# Mutating a minibinder against a HEAT repeat protein

The target is a HEAT repeat domain-containing protein from a Lachnospiraceae bacterium, or possibly one domain of it.

Target sequence: MNLSKDLFLRYFSNKITQNELYVSIGVNDIEFEHFLLTELIHAYKQEDAEMIEYLIFTIFLAEEKLNIASFLDILNKLILCRWHKKHEDIALLLQKIRISESVEYLYKAVFLKPAYLEWDDNYAFEKKCIHAIAKCGNQEAVDKLKLLATNKNKIIRLCAEQQLQKVQNSIYL

Starting minibinder, 75 residues: MTPLEAVRRAKEHADSGNPEYDELMDILEEMLETGEASKDEISDVRLEIFHVIMEGPLSSEVKLHFIEVIKAARQ

Modelled complex:
């Protein structure tokens, strides 16, 4: 299926409606999620950073029409790719999904250090990864937070300690 | 939430650190407040803001607030 980046720009600016987007790409409400997943996989294989920008923005924009857990596997792969600039946004999506399979990917992502984020002395991406690990709330998440709570970097260490406390205070049921 | 309320909330909760983004959000707010701009003119400003988001090192929080601005404008 040929997908025009201009079509996304018209969708983002509200020049076309959701139904007009559907007509243009040849899908309905039921098929839309699978269409987005297919396009994400294609953009991943092509290392198409610009298309990743558009597709992630679309997921946030149309979130109420999507079961975002369907994107779990491709988002886990994308968060470790250095060729795009959507790492923080993907960490937020994985935080919303809250499925424990992401814990190992999010943990690795804390150490990824994408070049476009090297100047960020506030470590916003790493903090989002730590928050997403904590939201999974399982034993693997607790173990990873304990490891991160011993990190040399003070900002990462304090974030992990705070999140570990939240997870441990919420575990009982 | 109305489109105008969404823009005001986005401006209140985000110190973007990006003057171009801030100026465009001010323009968008005024267009919505006065009601004098056409739908096409408003859409063009939203598109310009999207391009700034694509190019700038804006926080995810700023981007999410802008997504709420677009959502509010849809209905």
């Amino acid at each position: 299926m040929n997908l025009s980046k201009d079509l996304f720009l018209r969708y983002f600016s509200n020049k076309i409606t959701q139904n007009e987007l559907y007509v243009s790409i040849g899908v309905n409400d039921i098929e839309f999620e699978h269409f987005l997943l297919t396009e994400l996989i294609h953009a991943y294989k092509q290392e198409d950073a610009e298309m990743i920008e558009y597709l992630i923005f679309t997921i946030f924009l149309a979130e109420e029409k999507l079961n975002i857990a369907s994107f779990l596997d491709i988002l886990n792969k994308l968060i470790l790719c250095r060729w795009h600039k959507k790492h923080e946004d993907i960490a937020l999506l994985l935080q919303k999904i809250r499925i424990s399979e992401s814990v190992e990917y999010l943990y690795k992502a804390v150490f990824l250090k994408p070049a476009y984020l090297e100047w960020d002395d506030n470590y916003a991406f790493e903090k989002k990864c730590i928050h997403a690990i904590a939201k999974c709330g399982n034993q693997e998440a607790v173990d990873k937070l304990k490891l991160l709570a011993t990190n040399k970097n003070k900002i990462i260490r304090l974030c992990a300690e705070q999140q570990l406390q939240k997870v441990q205070n919420s575990i009982y049921l | 939430m109305t489109p105008l309320e969404a823009v005001r909330r986005a401006k209140e909760h985000a110190d973007s650190g990006n003057p171009e983004y801030d100026e465009l959000m001010d323009i968008l707010e005024e267009m919505l407040e006065t009601g004098e701009a056409s739908k096409d003119e408003i859409s063009d400003v939203r598109l310009e803001i999207f391009h700034v988001i694509m190019e700038g090192p804006l926080s995810s929080e700023v981007k999410l607030h802008f997504i709420e601005v677009i959502k509010a404008a849809r209905q």

The site is largely helical. Target L9, F12, Y54, F57, F60, L61 and L92 form a hydrophobic surface, bordered by the polar S13, N14 and K15 and by a charged group that includes K86, D89 and K128. The binder meets it mainly with helices 3 and 4.

All structures and binding effects here are computed predictions, not experimental findings. Each mutant is made from, and compared with, the best design so far, called the parent. Mutations are always in the binder.

## 1. L64Y+I67M

Problem: Where does L64Y+I67M stand relative to the parent in predicted binding?

Solution: Behind it. On helix 4, binder L64 packs against target F60 and L92, and binder I67 against target F57, F60 and L61. The tyrosine hydrogen-bonds to target D89 but leaves F60, while the methionine leaves target L61. Poorer coverage of the hydrophobic surface is a likely cause, though either mutation could be responsible.

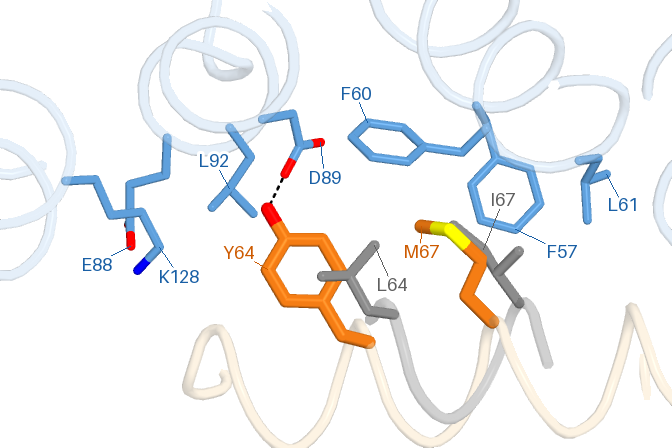
L64Y+I67M near target F57, F60, L61, D89 and L92, with old side chains gray, new ones orange and target residues blue. Here and below, any dashes link polar atoms that lie close in one sampled model; a bond that most other predictions lack is treated as absent in the text.

## 2. R74V

Problem: Is R74V predicted to make this a weaker binder?

Solution: Yes, weaker. Near the end of helix 4, binder R74 lies against target Y11, N14 and L61 and hydrogen-bonds to Y11 and N14. Valine only grazes target N14, probably because it has neither arginine's reach nor its polar tip. The starting design remains the parent.

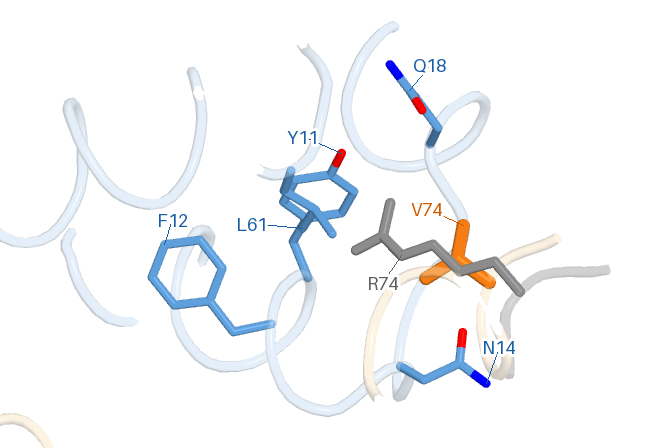
R74V beside target Y11, N14 and L61.

## 3. F50Y+E61N+R74E

Problem: Does F50Y+E61N+R74E push the modelled affinity up or down?

Solution: Far down. In the parent, F50 on helix 3 nestles among target L9, F12, Y54 and F57, binder E61 forms a salt bridge with target K128, and binder R74 bonds to target Y11 and N14. The mutant cannot be placed reliably, so its contacts are unknown. A hydroxyl in a greasy pocket, a lost charge or a reversed charge could each contribute.

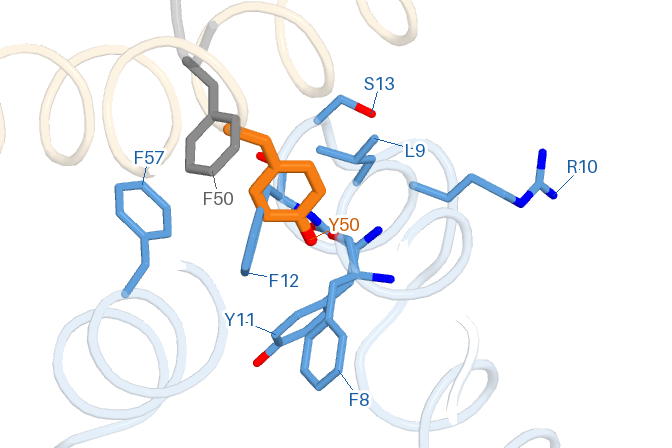
F50Y, laid onto the parent's pose, among target L9, F12, S13 and F57.

## 4. H51F+M54L

Problem: Is H51F+M54L expected to be a better binder, a worse one or equivalent?

Solution: A worse one. Both positions lie on helix 3. Phenylalanine rests on target L9 just as histidine does, gaining no new partner. Binder M54 touches target E53 and Y54, whereas leucine keeps only E53. Losing that aromatic neighbour may matter, but neither mutation is tested alone.

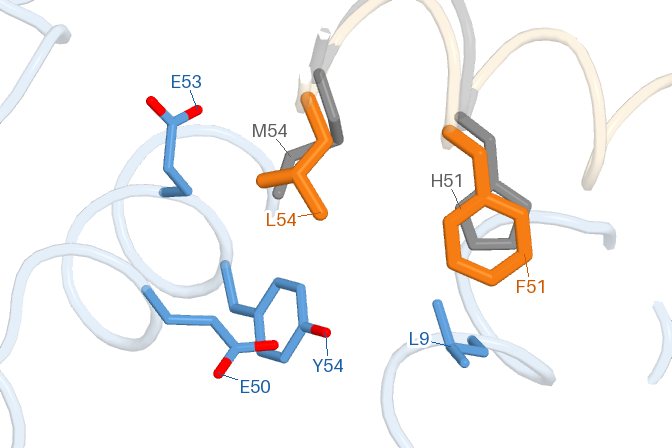
H51F+M54L with target L9, E50, E53 and Y54.

## 5. I70V+K71R

Problem: Does I70V+K71R make the binder stickier in the predictions?

Solution: No, less sticky. Shortening binder I70 on helix 4 preserves its backbone hydrogen bond to target N14 and its contact with L61, but gives up target F57. Arginine at binder position 71 gains a salt bridge to target E63 and loses the lysine's packing on target L61. The new charge pair seemingly does not repay the lost nonpolar contact.

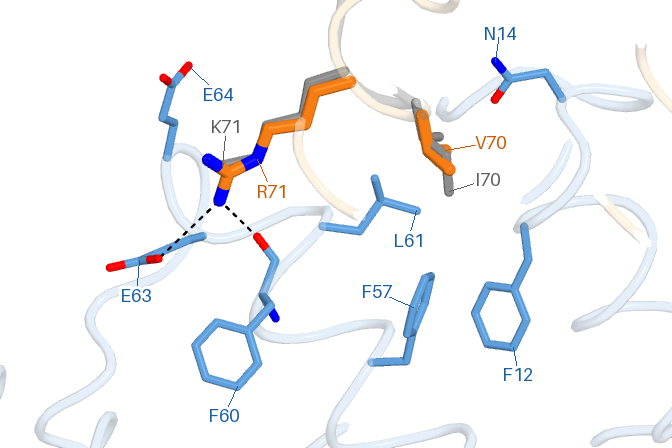
I70V+K71R near target N14, F57, F60, L61 and E63.

## 6. K63M

Problem: Is predicted binding better after K63M, or not?

Solution: It is much worse. Binder K63, on helix 4, forms a salt bridge with target D89, although it also sits near the like charge of target K86. The mutant has no dependable modelled arrangement on the target. One reading is that this particular parent needs the salt bridge when nothing else makes up for it.

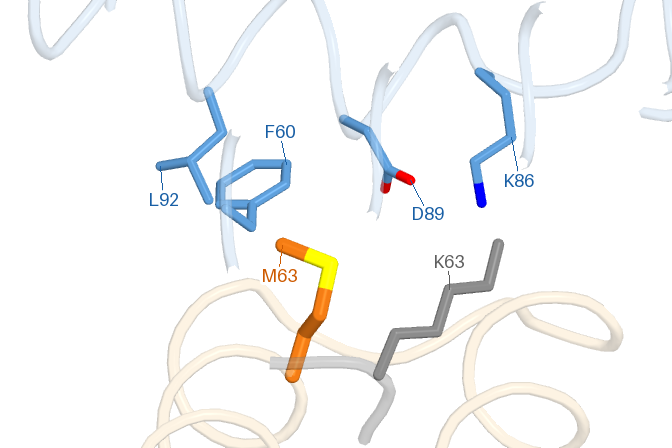
K63M among target F60, K86, D89 and L92.

## 7. K63H+A73Q+R74L

Problem: How does K63H+A73Q+R74L compare with the parent in computed binding?

Solution: About level, so the parent stays. With these helix 4 mutations the binder shifts. Histidine trades the salt bridge for packing on target E88, D89, L92 and K128 and a hydrogen bond to K128. Leucine keeps only target L61, but the backbone of binder Q73 bonds to target N14, and binder R46 engages target F12 and N14. These gains may offset the losses, which include the salt bridge from binder D44 to target K15.

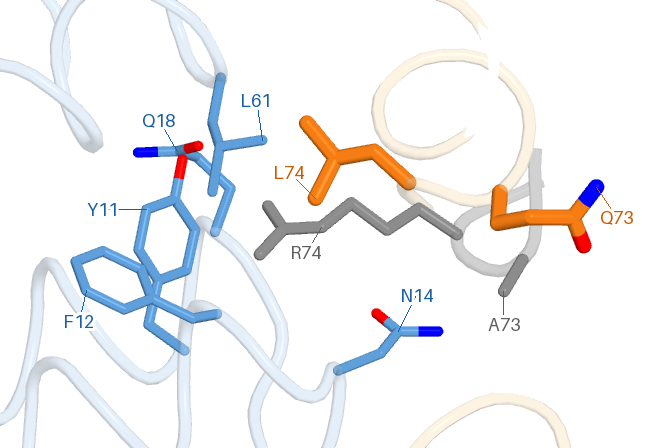
A73Q+R74L beside target Y11, F12, N14 and L61.

## 8. P57D+I70D

Problem: Does P57D+I70D weaken predicted binding?

Solution: Yes, greatly. Binder P57, in the loop between helices 3 and 4, rests on target W119, and binder I70 on target F57 and L61. No trustworthy placement emerges for the mutant. Both mutations put a carboxylate where a nonpolar side chain meets nonpolar partners, and stripping water from such a charge is probably costly.

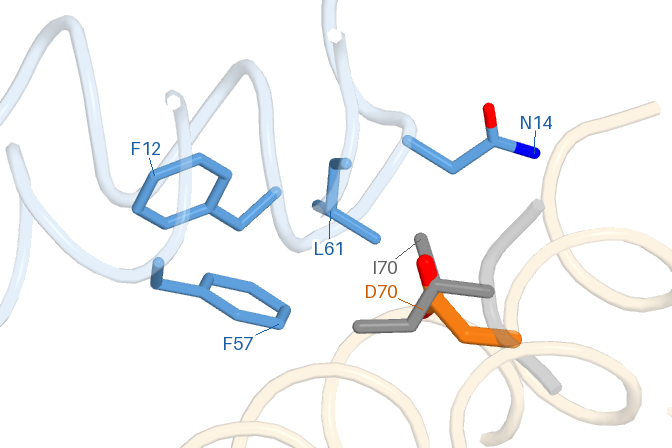
I70D with target F12, N14, F57 and L61.

## 9. R46F

Problem: Which way does R46F move the expected affinity?

Solution: Up, by a wide margin, and this mutant becomes the parent. Binder R46, on helix 3, only brushes target S13 and N14, while phenylalanine settles against S13. A flat ring may fit this edge better than a flexible, positive side chain in the neighbourhood of target K15. The small change in contacts does not explain the size of the gain.

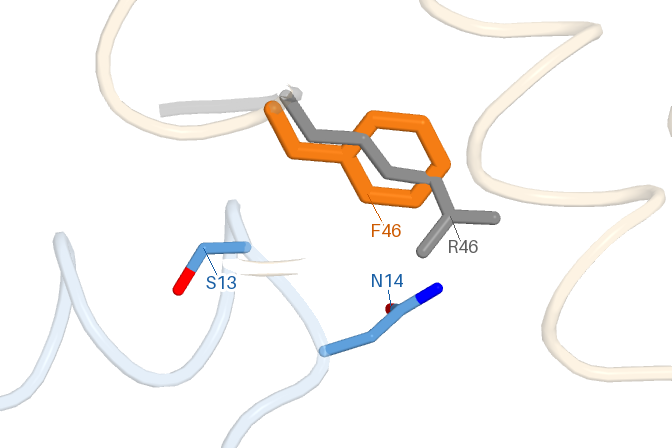
R46F next to target S13 and N14.

## 10. G56S

Problem: Does G56S give a better, worse or equivalent binder, as modelled?

Solution: A better one, and it is carried forward. Neither glycine nor serine at the end of helix 3 keeps any lasting contact with the target, so the interface offers no explanation. Serine allows the backbone less freedom and might steady the turn into the loop.

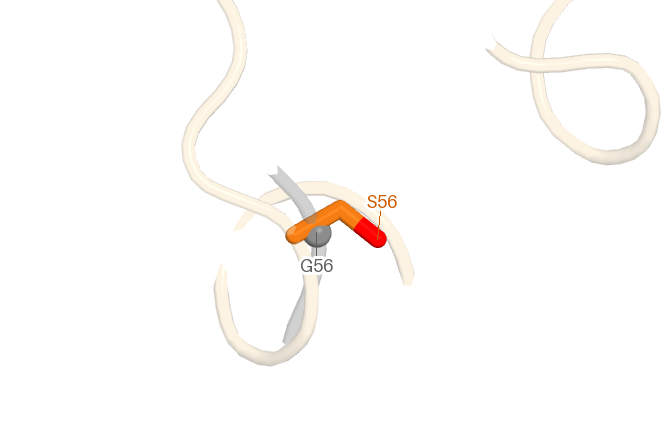
G56S, with no target residue close enough to be drawn.

## 11. P57V+A73S

Problem: Is the binder predicted to be stickier with P57V+A73S?

Solution: Yes, stickier, and both mutations join the parent. In the loop, binder P57 by now only skims target Y116, whereas valine packs against it. Binder S60 also gains contact with target E88, and binder L64 with target L92. Position 73 on helix 4 grazes target N14 before and after. The contacts point toward the valine, but nothing isolates its effect.

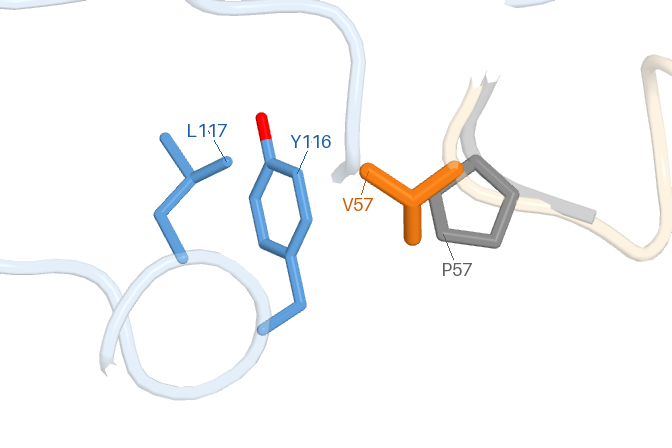
P57V near target Y116 and L117.

## 12. S43L+F50I

Problem: Does computed binding improve after S43L+F50I, or not?

Solution: It is essentially unchanged, and the parent is kept. On helix 3, leucine gives up the serine's hydrogen bond to the backbone of target S13 and lies against N14 and K15. Isoleucine retains target F12 and F57 and adds S13, but loses L9 and Y54. New packing by binder L47 and M54 may compensate.

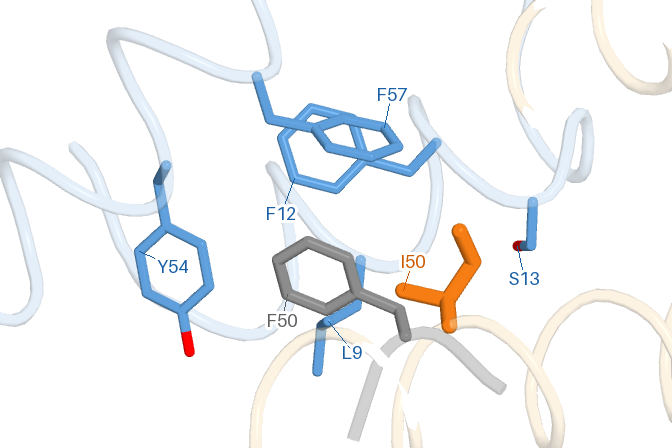
F50I among target L9, F12, S13, Y54 and F57.

## 13. S60K+L64S+R74N

Problem: Where do the predictions place S60K+L64S+R74N relative to the parent?

Solution: Far behind. Along helix 4, lysine replaces the serine's hydrogen bonds to target E88 and D89 with packing on L92. Serine at binder position 64 lets go of target F60 and L92, and asparagine at 74 makes only glancing contact around target Y11 and N14. Loosening both ends of the helix along with its hydrophobic face plausibly explains the drop.

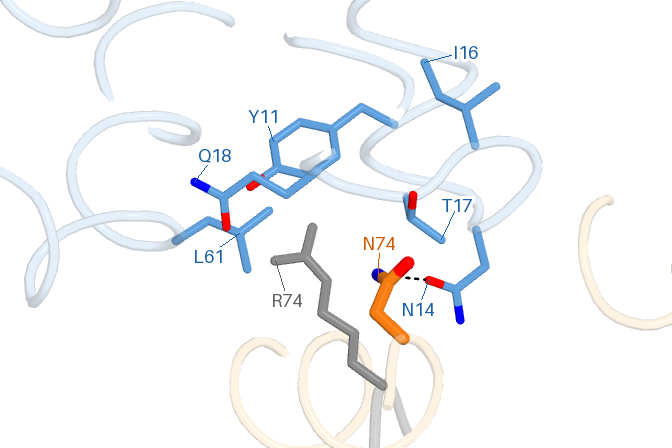
R74N near target Y11, N14, Q18 and L61.

## 14. S43G+E61D

Problem: Is S43G+E61D a weaker binder, as modelled?

Solution: No, it is about the same, and the parent stands. Glycine on helix 3 loses the hydrogen bond to target S13, and the shorter aspartate on helix 4 loses the salt bridge to target K128. However, binder position 61 no longer crowds the like charge of target E88, and binder D40 gains a salt bridge to target K15. These effects may cancel.

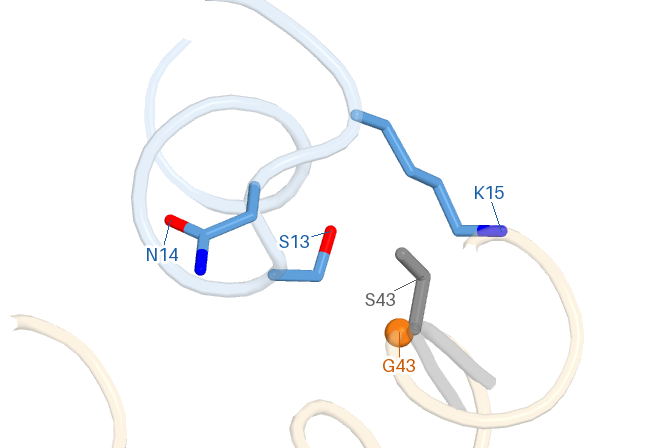
S43G beside target S13, N14 and K15.

## 15. I67V

Problem: Would you expect I67V to raise or lower the predicted affinity?

Solution: Neither, it seems. In the middle of helix 4, valine touches target F57, F60 and L61 just as isoleucine does. A slightly smaller branched hydrophobic side chain appears sufficient here. The parent keeps I67.

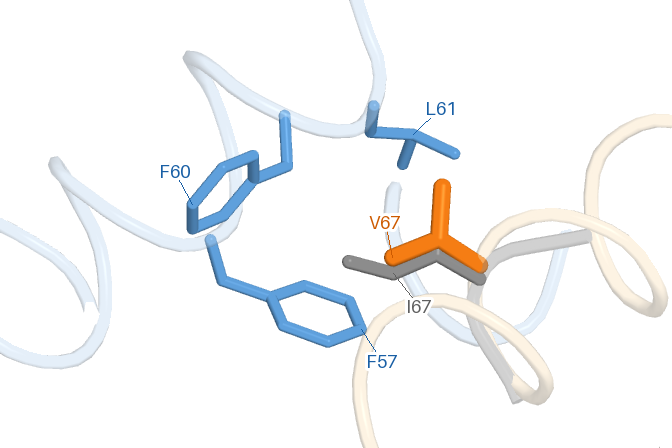
I67V against target F57, F60 and L61.

## 16. V57I+K71Y

Problem: How does V57I+K71Y rate in predicted binding: better, worse or equivalent?

Solution: Much worse. In the parent, V57 in the loop packs against target Y116, and binder K71 on helix 4 against target L61. The mutant's position on the target is too uncertain to read contacts from. Added bulk, especially a rigid ring in place of a flexible lysine, might not fit, but the two mutations cannot be separated.

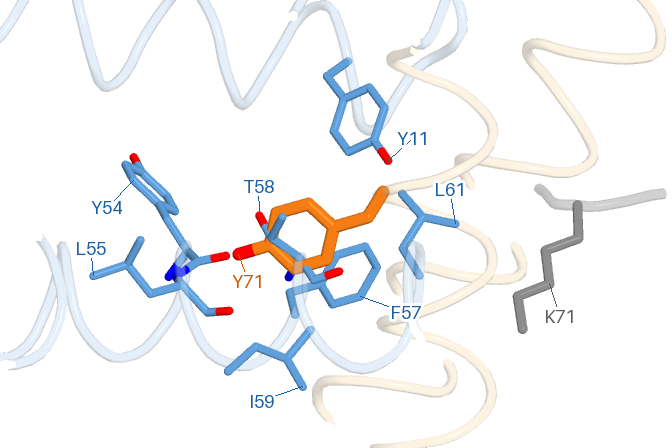
K71Y, laid onto the parent's pose, with target Y11, F57, T58 and L61.

## 17. D15P+M54S+K63M

Problem: Does D15P+M54S+K63M make the modelled binder stickier?

Solution: Yes, and it becomes the parent. Serine on helix 3 exchanges packing on target E50, E53 and Y54 for a hydrogen bond to E53. Binder M63 gives up the salt bridge to target D89, escapes the like charge of K86, and lies against target F57, F60 and D89. Binder position 15, in a loop, makes no persistent contact either way.

K63M alone is strongly unfavourable in mutant 6, so its effect evidently depends on context. Its companions here, or the mutations adopted since, may allow methionine to use the aromatic surface.

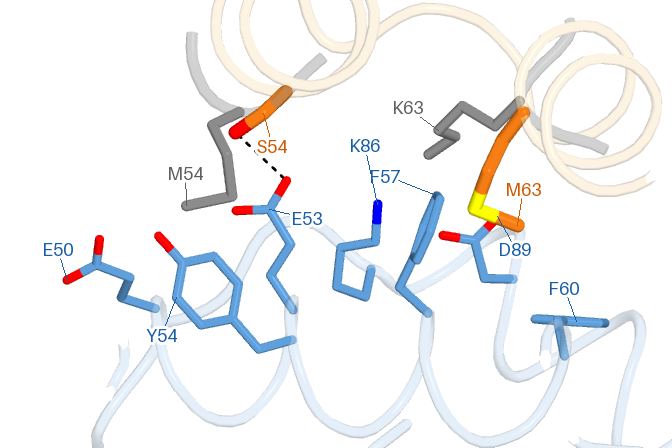
M54S+K63M with target E53, Y54, F57, F60, K86 and D89.

## 18. T34S+D40E

Problem: Is binding expected to be better after T34S+D40E, or not?

Solution: No better; it is about unchanged, and the parent is retained. Binder position 34, on helix 2, has no lasting contact with the target, and either acid at position 40 on helix 3 only brushes target K15. Conservative changes at or beyond the rim of the interface seem to matter little here.

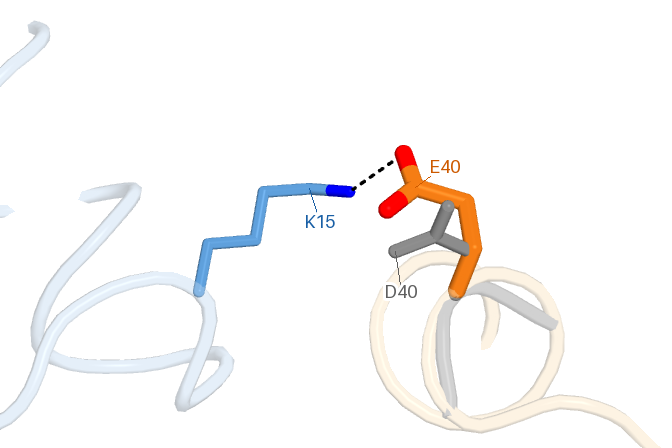
D40E near target K15.

## The resulting design

The best design overall is mutant 17, which carries D15P+R46F+M54S+G56S+P57V+K63M+A73S. It is predicted to bind far better than the start, and its interface is modelled with confidence.

Final sequence: MTPLEAVRRAKEHAPSGNPEYDELMDILEEMLETGEASKDEISDVFLEIFHVISESVLSSEVMLHFIEVIKASRQ

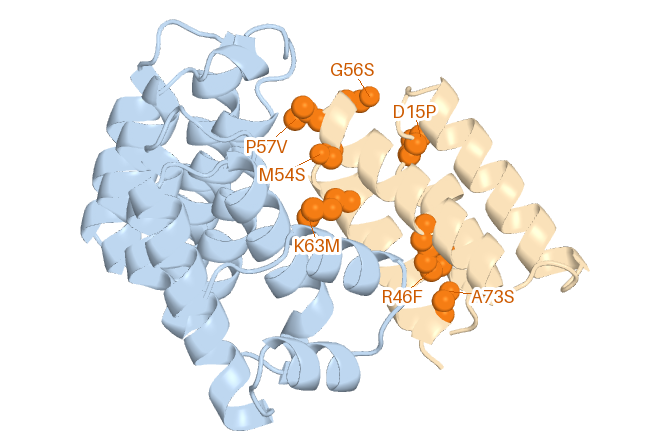
The whole final complex, with the target pale blue, the binder pale orange and side chains that differ from the start as orange spheres.

## What this target wants from a binder

The predictions favor a hydrophobic face across helices 3 and 4. Binder L47, F50 and H51 cover target L9, with the phenylalanine also reaching target F12, Y54 and F57. Binder M63, L64, F66, I67 and I70 cover target F57, F60 and L61. Valine is tolerated at binder position 67, as is isoleucine at 50 alongside S43L.

Around this face, they favor matched polar groups: a long hydrogen-bond donor, binder R74, for target Y11 and N14, and small hydroxyls, binder S54 and S60, for target E53 and D89. Binder D44, E61 and K71 pair with target K15, K128 and E64, although salt bridges can sometimes be traded for other contacts.

The clearest single predicted gain is phenylalanine at binder position 46, followed by serine at 56, which makes no direct contact. Binder V57, S54 and M63 are favored only as parts of combinations.

The predictions argue against acids or small polar residues at the binder's hydrophobic positions 57, 64 and 70, and against tyrosine at 50, 64 or 71, though all of this evidence comes from combined mutations. They also disfavor shortening binder R74, or removing the salt bridge at position 63, unless other contacts take their place.